# Substitutions in a nanobody against a Bacillus DUF2691 protein

Our target was a DUF2691 domain-containing protein from Bacillus.

Target sequence: MIRGMTFEIPNEYGRFLFEILLALKASSFEWMIAGEEGYFIENGELGRELFPENKMVMAGGDLMLYLSPYTCYLIFADLKAFPKGKAADDIRTYKDFLKSDCQIAILIVDSSYTAVYCKDRERTERLYRFCRERFSNAEYIKDENDRNELAVW

Starting nanobody, numbered sequentially rather than by an antibody scheme: QVQLQESGGGLVQPGGSLRLSCAASGDVFYIYDAGWYRQAPGHQRELVAVKLLANRTKYTESVKGRFTISRDNARKMVYLQMNSLKPEDTAVYYCNAGIRRRVRGSRKKYDYWGQGTQVTVSS

Here is the predicted structure of the unmutated complex.
């Protein structure tokens, strides 16, 4: 059973989170953002924090508009997608994910290593094809090879 | 409780190579900017190399093309590969790093220094 995928984003300034969200067609979800560390790039340097609070909830449309005009740098990211009005709970394991209303989990660590869990098969396949072309070392997460925690913090 | 410890120094002939390691131990969550400095007797401590975020690096001019800095946050290590060593590279080499400790909710970073490791290049 395919659970999601892992891949590596470049350790650079860029719009990689926006690209991932766009490939997932993320605007219809509500997003729980937990403990992210990232910065907008201002005049070629690290600027304001992307998400200065420990936990935030954003509508997917607002999140996409927020990220679209700016280059940023991500060190850590923990974003979880829910149906509107369902954003909730600390999801830390795949069992937690399965039992919850959460549909997508995006985890970035060390400015590069990325895991995406997704319940919808069509979104998973679309993102995988995008990641195979765009990013490095894209591989499926399967029941037999999954060793990830579904939380950064 | 964070500690940086250098290793890999020693005596080497001109043209030789050494690899310095810097292990960050204790309550280390993440290593940010990290670097190597050196100090010869009677001289001020000088920057050798720094590894910044986003894979950016800086080197003092005298070591460009010969030295390579790297950082490994999975192992909490910082390295300096030194090739084509010259007598003027003789110095004590110090590791420096900005480190975030394992304190939930805090993004505060602190600077730490190692104790140094001797590198001697002589014929």
């Amino acid at each position: 059973m395919i659970r999601g995928m892992t891949f590596e984003i470049p350790n650079e300034y860029g719009r990689f989170l926006f690209e991932i969200l766009l490939a997932l067609k993320a605007s219809s979800f509500e997003w729980m953002i937990a403990g992210e560390e990232g910065y907008f790039i201002e005049n070629g340097e690290l600027g304001r924090e992307l998400f200065p609070e420990n936990k935030m909830v954003m509508a997917g449309g607002d999140l996409m508009l927020y990220l679209s005009p700016y280059t940023c740098y991500l060190i850590f990211a923990d974003l979880k997608a829910f149906p509107k009005g369902k954003a909730a709970d600390d999801i830390r394991t795949y069992k937690d994910f399965l039992k919850s209303d959460c549909q997508i989990a995006i985890l970035i660590v060390d400015s590069s290593y990325t895991a995406v869990y997704c319940k919808d098969r069509e979104r998973t396949e679309r993102l995988y094809r995008f990641c195979r072309e765009r990013f490095s070392n894209a591989e499926y997460i399967k029941d037999e090879n999954d060793r990830n925690e579904l939380a950064v913090w | 409780q964070v500690q940086l410890q250098e290793s890999g120094g020693g005596l080497v002939q001109p043209g030789g190579s050494l690899r310095l390691s810097c292990a960050a131990s204790g309550d280390v969550f993440y290593i940010y900017d990290a670097g190597w400095y050196r100090q010869a007797p009677g001289h001020q401590r000088e920057l050798v190399a720094v590894k910044l975020l986003a894979n950016r690096t800086k080197y003092t001019e005298s070591v460009k093309g010969r030295f390579t800095i790297s950082r490994d946050n999975a192992r909490k290590m910082v390295y300096l590969q030194m090739n084509s060593l010259k007598p003027e590279d003789t110095a004590v080499y110090y590791c420096n790093a900005g480190i975030r400790r394992r304190v939930r909710g805090s993004r505060k970073k602190y600077d730490y220094w190692g104790q140094g490791t001797q590198v001697t290049v002589s014929s």

Every structure and outcome here was predicted by computer, with nothing measured in a lab.

## Round 1: F29L/R56K/K108G

We began with F29L/R56K/K108G. In the binder's CDR1, F29 lay against target F76 and W153. In CDR2, R56 hydrogen-bonded to target Y13 and formed a salt bridge with E45, while K108 in CDR3 had no lasting partner.

Together, these substitutions greatly weakened predicted binding, so the starting design remained our baseline. The variant could not be placed reliably on the target. Leucine may have covered the aromatic patch less well than phenylalanine, though any of the substitutions could have contributed.

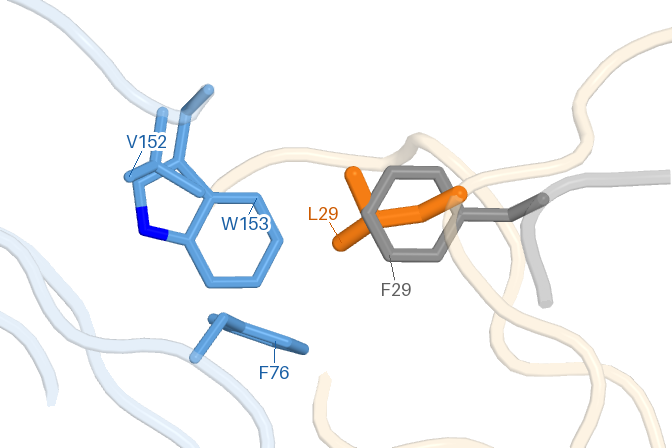
F29L beside target F76, V152 and W153, with the old side chain gray, the new one orange and target residues blue. Here and below, any dashes link polar atoms that lie close in one sampled model; the text goes by what most predictions agree on, which may be fewer bonds.

## Round 2: A54L/N55L/R56I

Next came a run of CDR2 substitutions. Binder A54 sat against target Y13 and Y73, with a backbone hydrogen bond to Y73. N55 touched target N11, and R56 reached Y13 and E45.

Benchmarked against the baseline, the variant ranked far lower for predicted binding and was dropped. No dependable pose emerged. Leucine may have crowded the space alanine occupied, and the loop had also given up polar side chains.

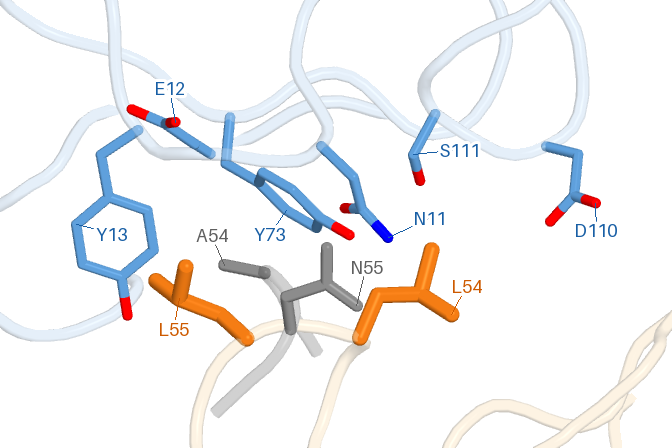
A54L/N55L laid onto the earlier pose, near target N11, Y13 and Y73.

## Round 3: F29P/L53F/G105F

This round touched every CDR. Binder F29 rested on target F76 and W153, L53 leaned on Y73, and G105 only grazed N54.

Grafting F29P/L53F/G105F onto the baseline sharply loosened its modelled grip, and we kept none of it. With the pose uncertain, we could only speculate: proline removed an aromatic face, and both new phenylalanines demanded extra room.

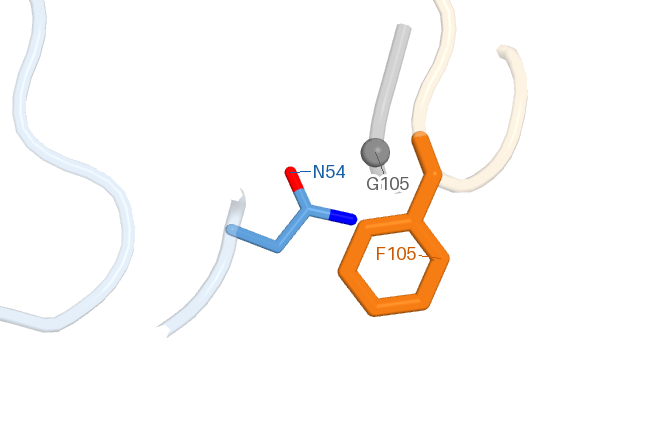
G105F laid onto the earlier pose, beside target N54.

## Round 4: R56K/T57E/V103S

Of these binder positions, only R56 had steady contacts, with target Y13 and E45. T57 in CDR2 and V103 in CDR3 had none.

As a result of R56K/T57E/V103S, predicted affinity was gained, and this became the baseline. K56 kept the hydrogen bond to Y13 and packed against it, but gave up the E45 salt bridge, which was evidently dispensable. E57 and S103 found no steady partners, so the source of the gain was unclear. The result did suggest that R56K alone had not caused the loss in round 1.

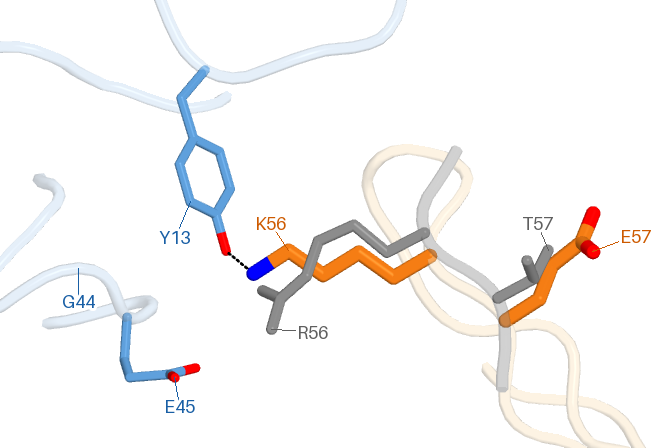
R56K/T57E near target Y13, G44 and E45.

## Round 5: A54V/R104K/R107F

Binder A54 still sat against target Y13 and Y73. In CDR3, R104 had no steady contact in this baseline, whereas R107 hydrogen-bonded to the backbone of target E36 and F51 and paired with E49.

In terms of predicted binding, A54V/R104K/R107F made the binder far inferior, and the baseline stood. There was no trustworthy pose to inspect. Phenylalanine could supply neither arginine's charge nor its side-chain hydrogen bonds, and branched valine may have fitted poorly at 54.

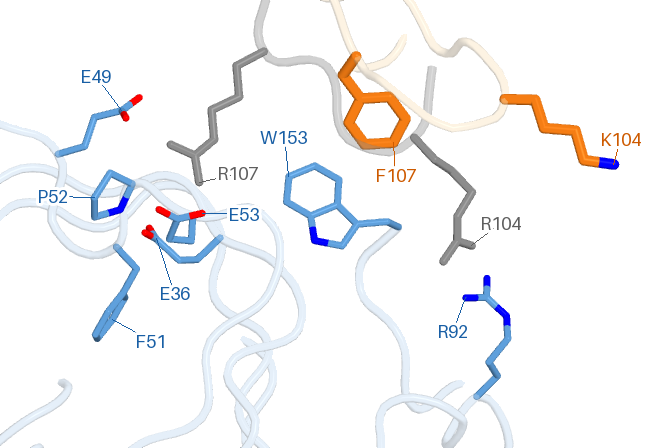
R107F/R104K laid onto the earlier pose, near target E36, E49, F51 and W153.

## Round 6: F29W/G98L

Here we returned to binder F29, on target F76 and W153, together with G98, a CDR3 residue without steady target contact.

The F29W/G98L variant was expected to bind better, and both substitutions were carried forward. W29 kept the same partners, and its broader ring plausibly covered them more fully. L98 stayed off the target but might have stiffened the base of CDR3. We could not divide the credit.

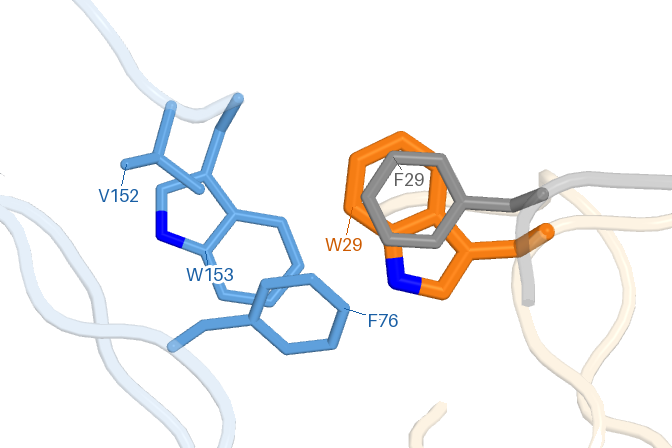
F29W beside target F76, V152 and W153.

## Round 7: Y30R/Y32F/L53E

Both tyrosines in the binder's CDR1 did double duty. Y30 packed against target I75, F76 and D110 and hydrogen-bonded to D110. Y32 packed against E37 and I75 and hydrogen-bonded to E37. L53 now touched both Y73 and I75.

Y30R/Y32F/L53E weakened predicted binding and was set aside. Yet R30 stayed on I75 and F76, adding a salt bridge with D110 and a hydrogen bond to S111, and E53 hydrogen-bonded to Y73. Meanwhile, F32 lost the bond to E37, and E53 no longer reached I75. The new polar contacts apparently did not repay what was lost.

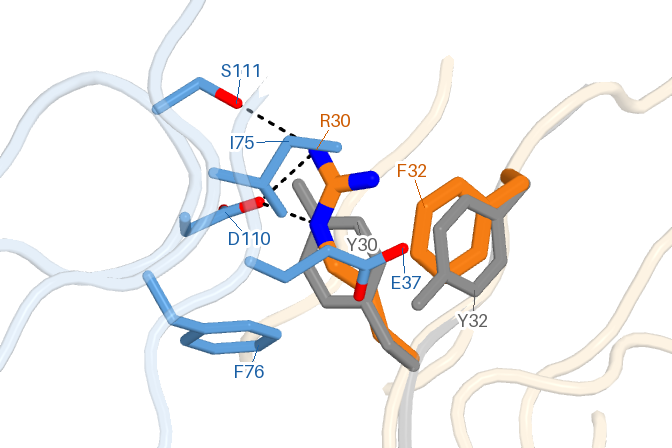
Y30R/Y32F among target E37, I75, F76, D110 and S111.

## Round 8: Y30S/K56M

Binder Y30 spanned target I75, F76 and D110, while K56 both touched and hydrogen-bonded to Y13.

Set against the baseline, Y30S/K56M ranked far lower for predicted binding, and we moved on without it. S30 merely brushed D110, and M56 hardly met Y13. Binder L53 also slipped off I75, although binder N73 picked up contact with D110. Serine was probably too short to stand in for tyrosine, and methionine could not donate lysine's hydrogen bond.

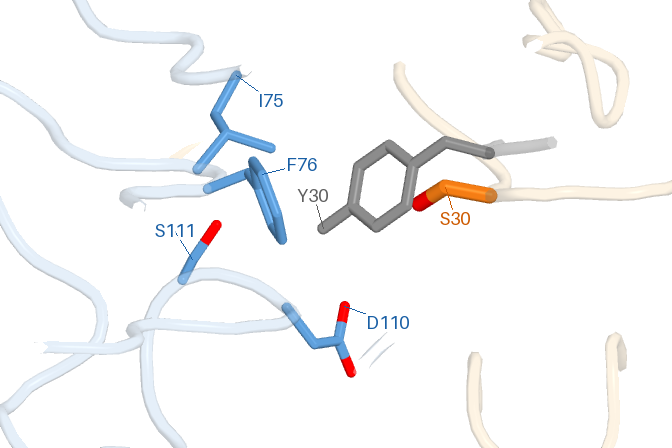
Y30S near target I75, F76, D110 and S111.

## Round 9: W29A/Y32K/K109R

Binder W29 covered target F76 and W153, and Y32 engaged E37 and I75. In this baseline, K109 in CDR3 also formed a salt bridge with E37.

Introducing W29A/Y32K/K109R greatly loosened the modelled grip, leaving the baseline in place. No convincing pose was found. Although K109R preserved charge, the other substitutions stripped aromatic rings from CDR1, the likelier cause.

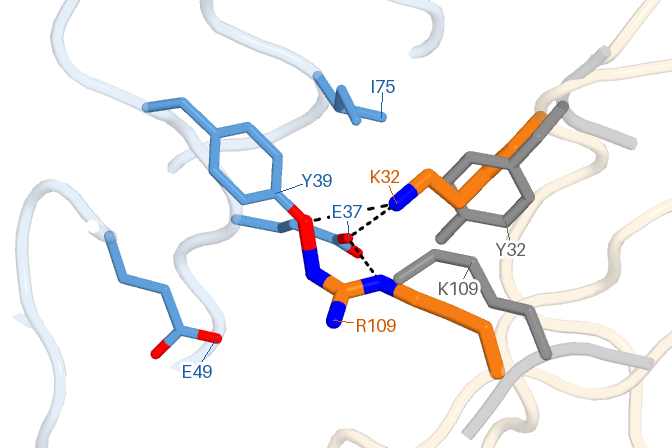
Y32K/K109R near target E37, Y39, E49 and I75.

## Round 10: Y30K/Y32L/R100Y

Binder Y30 and Y32 flanked target I75 and hydrogen-bonded to D110 and E37, respectively. R100, in CDR3, paired with E37 and lay against W153.

With Y30K/Y32L/R100Y, much predicted affinity was lost, and the variant was discarded. Its position on the target was unresolved. Target E37 stood to lose both a hydrogen-bond donor and a positive partner, which may have compounded the loss of the ring at 30.

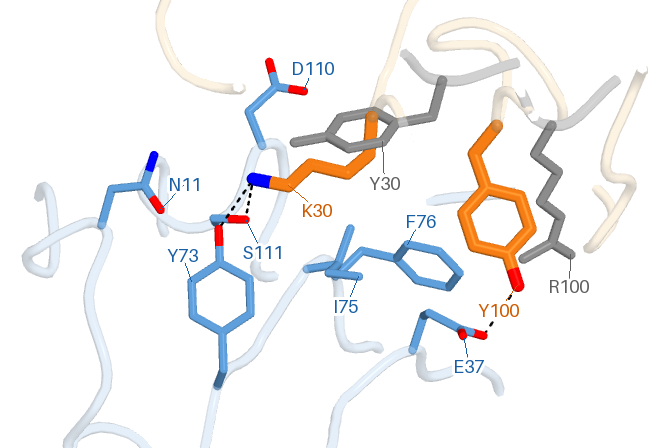
Y30K/R100Y near target E37, I75, F76 and D110.

## Round 11: Y30R/L53I

Arginine at binder position 30 returned, this time with Y32 intact. Y30 had contacted target I75, F76 and D110, and L53 had contacted Y73 and I75.

For binding the target, Y30R/L53I was predicted to be far inferior, so the baseline held. R30 repeated its round 7 contacts. I53 kept Y73 but traded I75 for L46, and binder K109 gained a hydrogen bond to target Y39. These contacts did not explain so large a drop, but once again a salt bridge to D110 came without any overall gain.

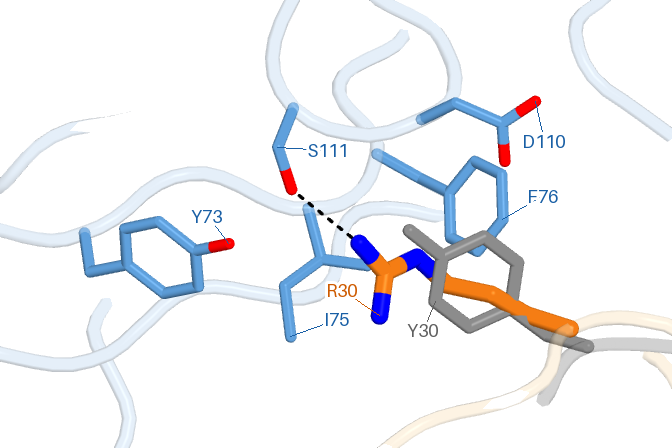
Y30R among target Y73, I75, F76, D110 and S111.

## Round 12: W29I/K56F/R100H

Binder W29 and R100 shared target W153, with W29 also on F76 and R100 paired with E37. K56 was hydrogen-bonded to Y13.

The W29I/K56F/R100H variant was expected to bind far worse and went no further. Lacking a reliable pose, we reasoned from chemistry: isoleucine offered no ring, phenylalanine no hydrogen-bond donor, and short, mostly neutral histidine little attraction for E37.

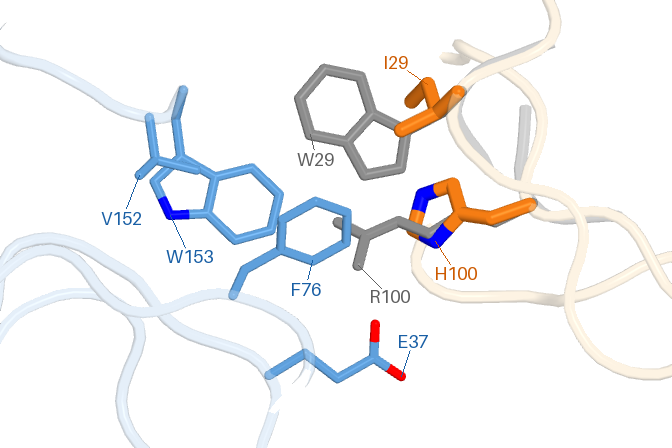
W29I/R100H laid onto the earlier pose, near target E37, F76, V152 and W153.

## Round 13: Y30N/N55T

These substitutions put small polar residues at binder Y30, which lay across target I75, F76 and D110, and at N55, which touched N11.

Y30N/N55T greatly weakened predicted binding, and the baseline was unchanged. The pose became uncertain. Like serine, asparagine probably lacked tyrosine's reach and packing surface, although N55T may have shared the blame.

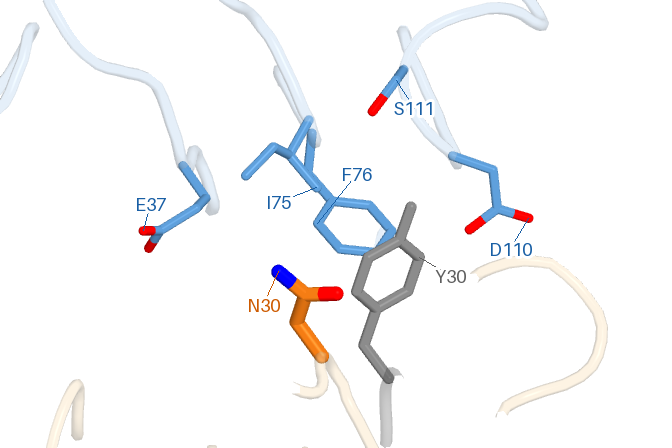
Y30N near target E37, I75, F76, D110 and S111.

## Round 14: Y30T/L53E/A54S

Binder Y30 and L53 both touched target I75, with Y30 extending to F76 and D110. L53 and A54 shared Y73, and A54 also met Y13.

Compared with the baseline, Y30T/L53E/A54S ranked far lower for predicted binding and was not retained. It had no credible pose. All the substitutions made this patch more polar, presumably a poor match for the target's hydrophobic side chains there.

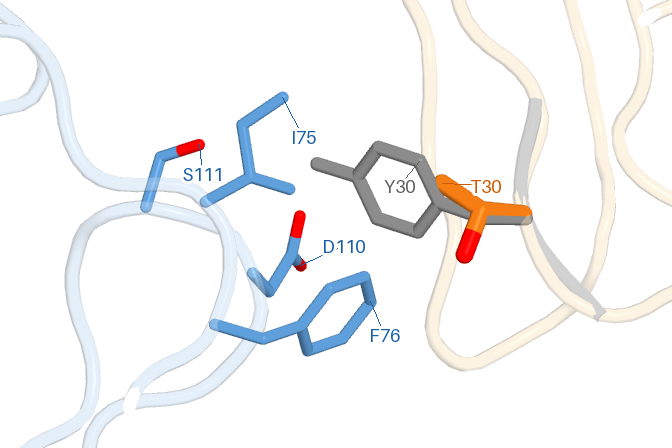
Y30T laid onto the earlier pose, near target I75, F76, D110 and S111.

## Round 15: Y32F/R100K

These were conservative changes around target E37. Binder Y32 hydrogen-bonded to it and packed against it and I75, while R100 paired with it and rested on W153.

Adding Y32F/R100K loosened the modelled grip, so we kept the baseline. F32 preserved the packing but lost the hydrogen bond, and K100 preserved the salt bridge but lost W153. Tyrosine's hydroxyl, arginine's flat guanidinium group, or both therefore seemed to matter.

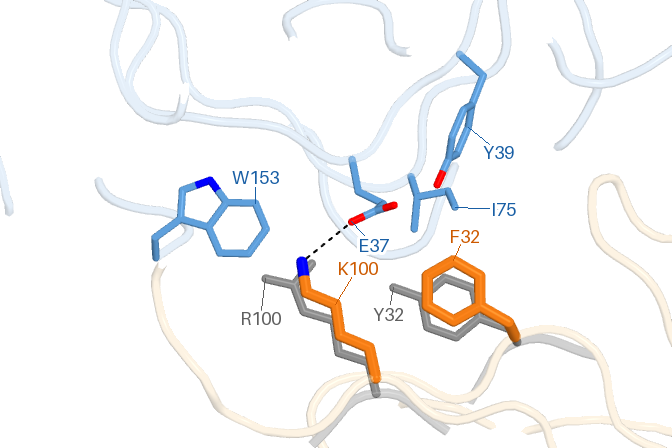
Y32F/R100K among target E37, Y39, I75 and W153.

## Round 16: K56R/S103V/R107K

K56R and S103V restored starting residues, alongside the new R107K. Binder K56 had engaged target Y13, S103 had no steady partner, and R107 bonded to the E36 backbone and paired with E49.

Following K56R/S103V/R107K, predicted affinity rose, giving a new baseline. K107 kept those interactions and added packing against E37. R56 only skimmed Y13 and E45, V103 grazed W153, and binder L53 lost I75. The fit of K107 was a plausible contributor, but was never tested alone. Since both directions of exchange at 56 and 103 accompanied gains, neither position showed a clear preference between its two residues.

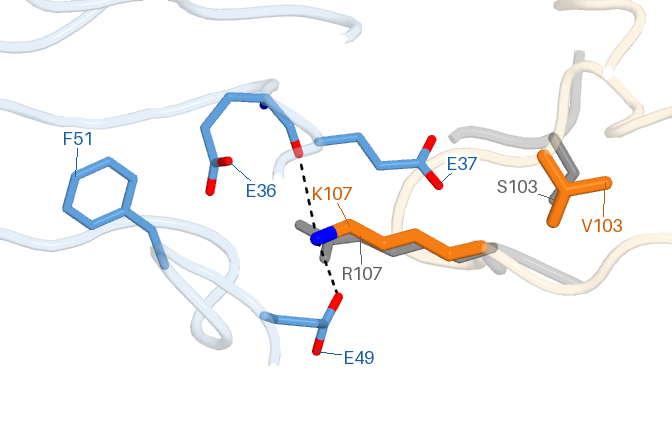
R107K/S103V near target E36, E37, E49 and F51.

## The resulting design

The best design came from round 16 and differed from the start by F29W/T57E/G98L/R107K. It ranked far higher for predicted binding, with a confidently modelled interface.

Final sequence: QVQLQESGGGLVQPGGSLRLSCAASGDVWYIYDAGWYRQAPGHQRELVAVKLLANREKYTESVKGRFTISRDNARKMVYLQMNSLKPEDTAVYYCNALIRRRVRGSKKKYDYWGQGTQVTVSS

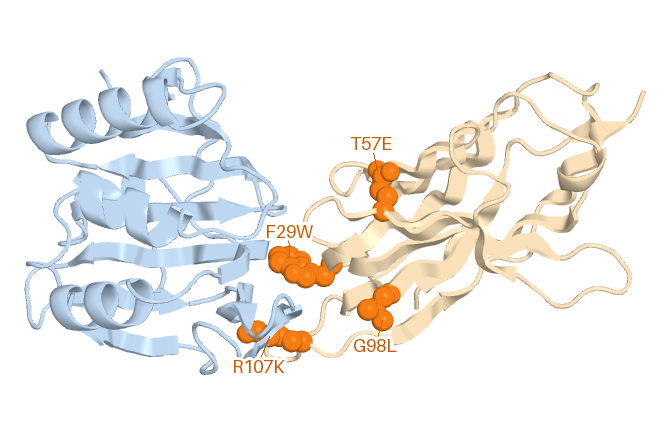
The whole final complex, with the target pale blue, the binder pale orange and side chains that differ from the start as orange spheres.

## What this target wants

Substitutions always came in groups, so these preferences were inferred. Above all, the predictions favored an aromatic CDR1. Binder W29 covered target F76, V152 and W153, while Y30 and Y32 combined packing around I75 with hydrogen bonds to D110 and E37. In CDR2, they favored keeping L53 on Y73, small A54 against Y13 and Y73, N55 beside N11, and lysine or arginine at 56.

In CDR3, they favored positive side chains facing the target's glutamates: R100 and K109 at E37, and K107 at E49 and the E36 backbone. R100 and R104 also lay against W153. Binder E57 and L98 came along with gains but had no evident interface role.

The predictions argued against non-aromatic residues at 29, any tested replacement of either tyrosine or of L53, larger residues at 54, and uncharged ones at 56, 100 or 107. On this surface, they favored side chains that supplied packing and a polar bond together, and an extra salt bridge was no guarantee of a better design.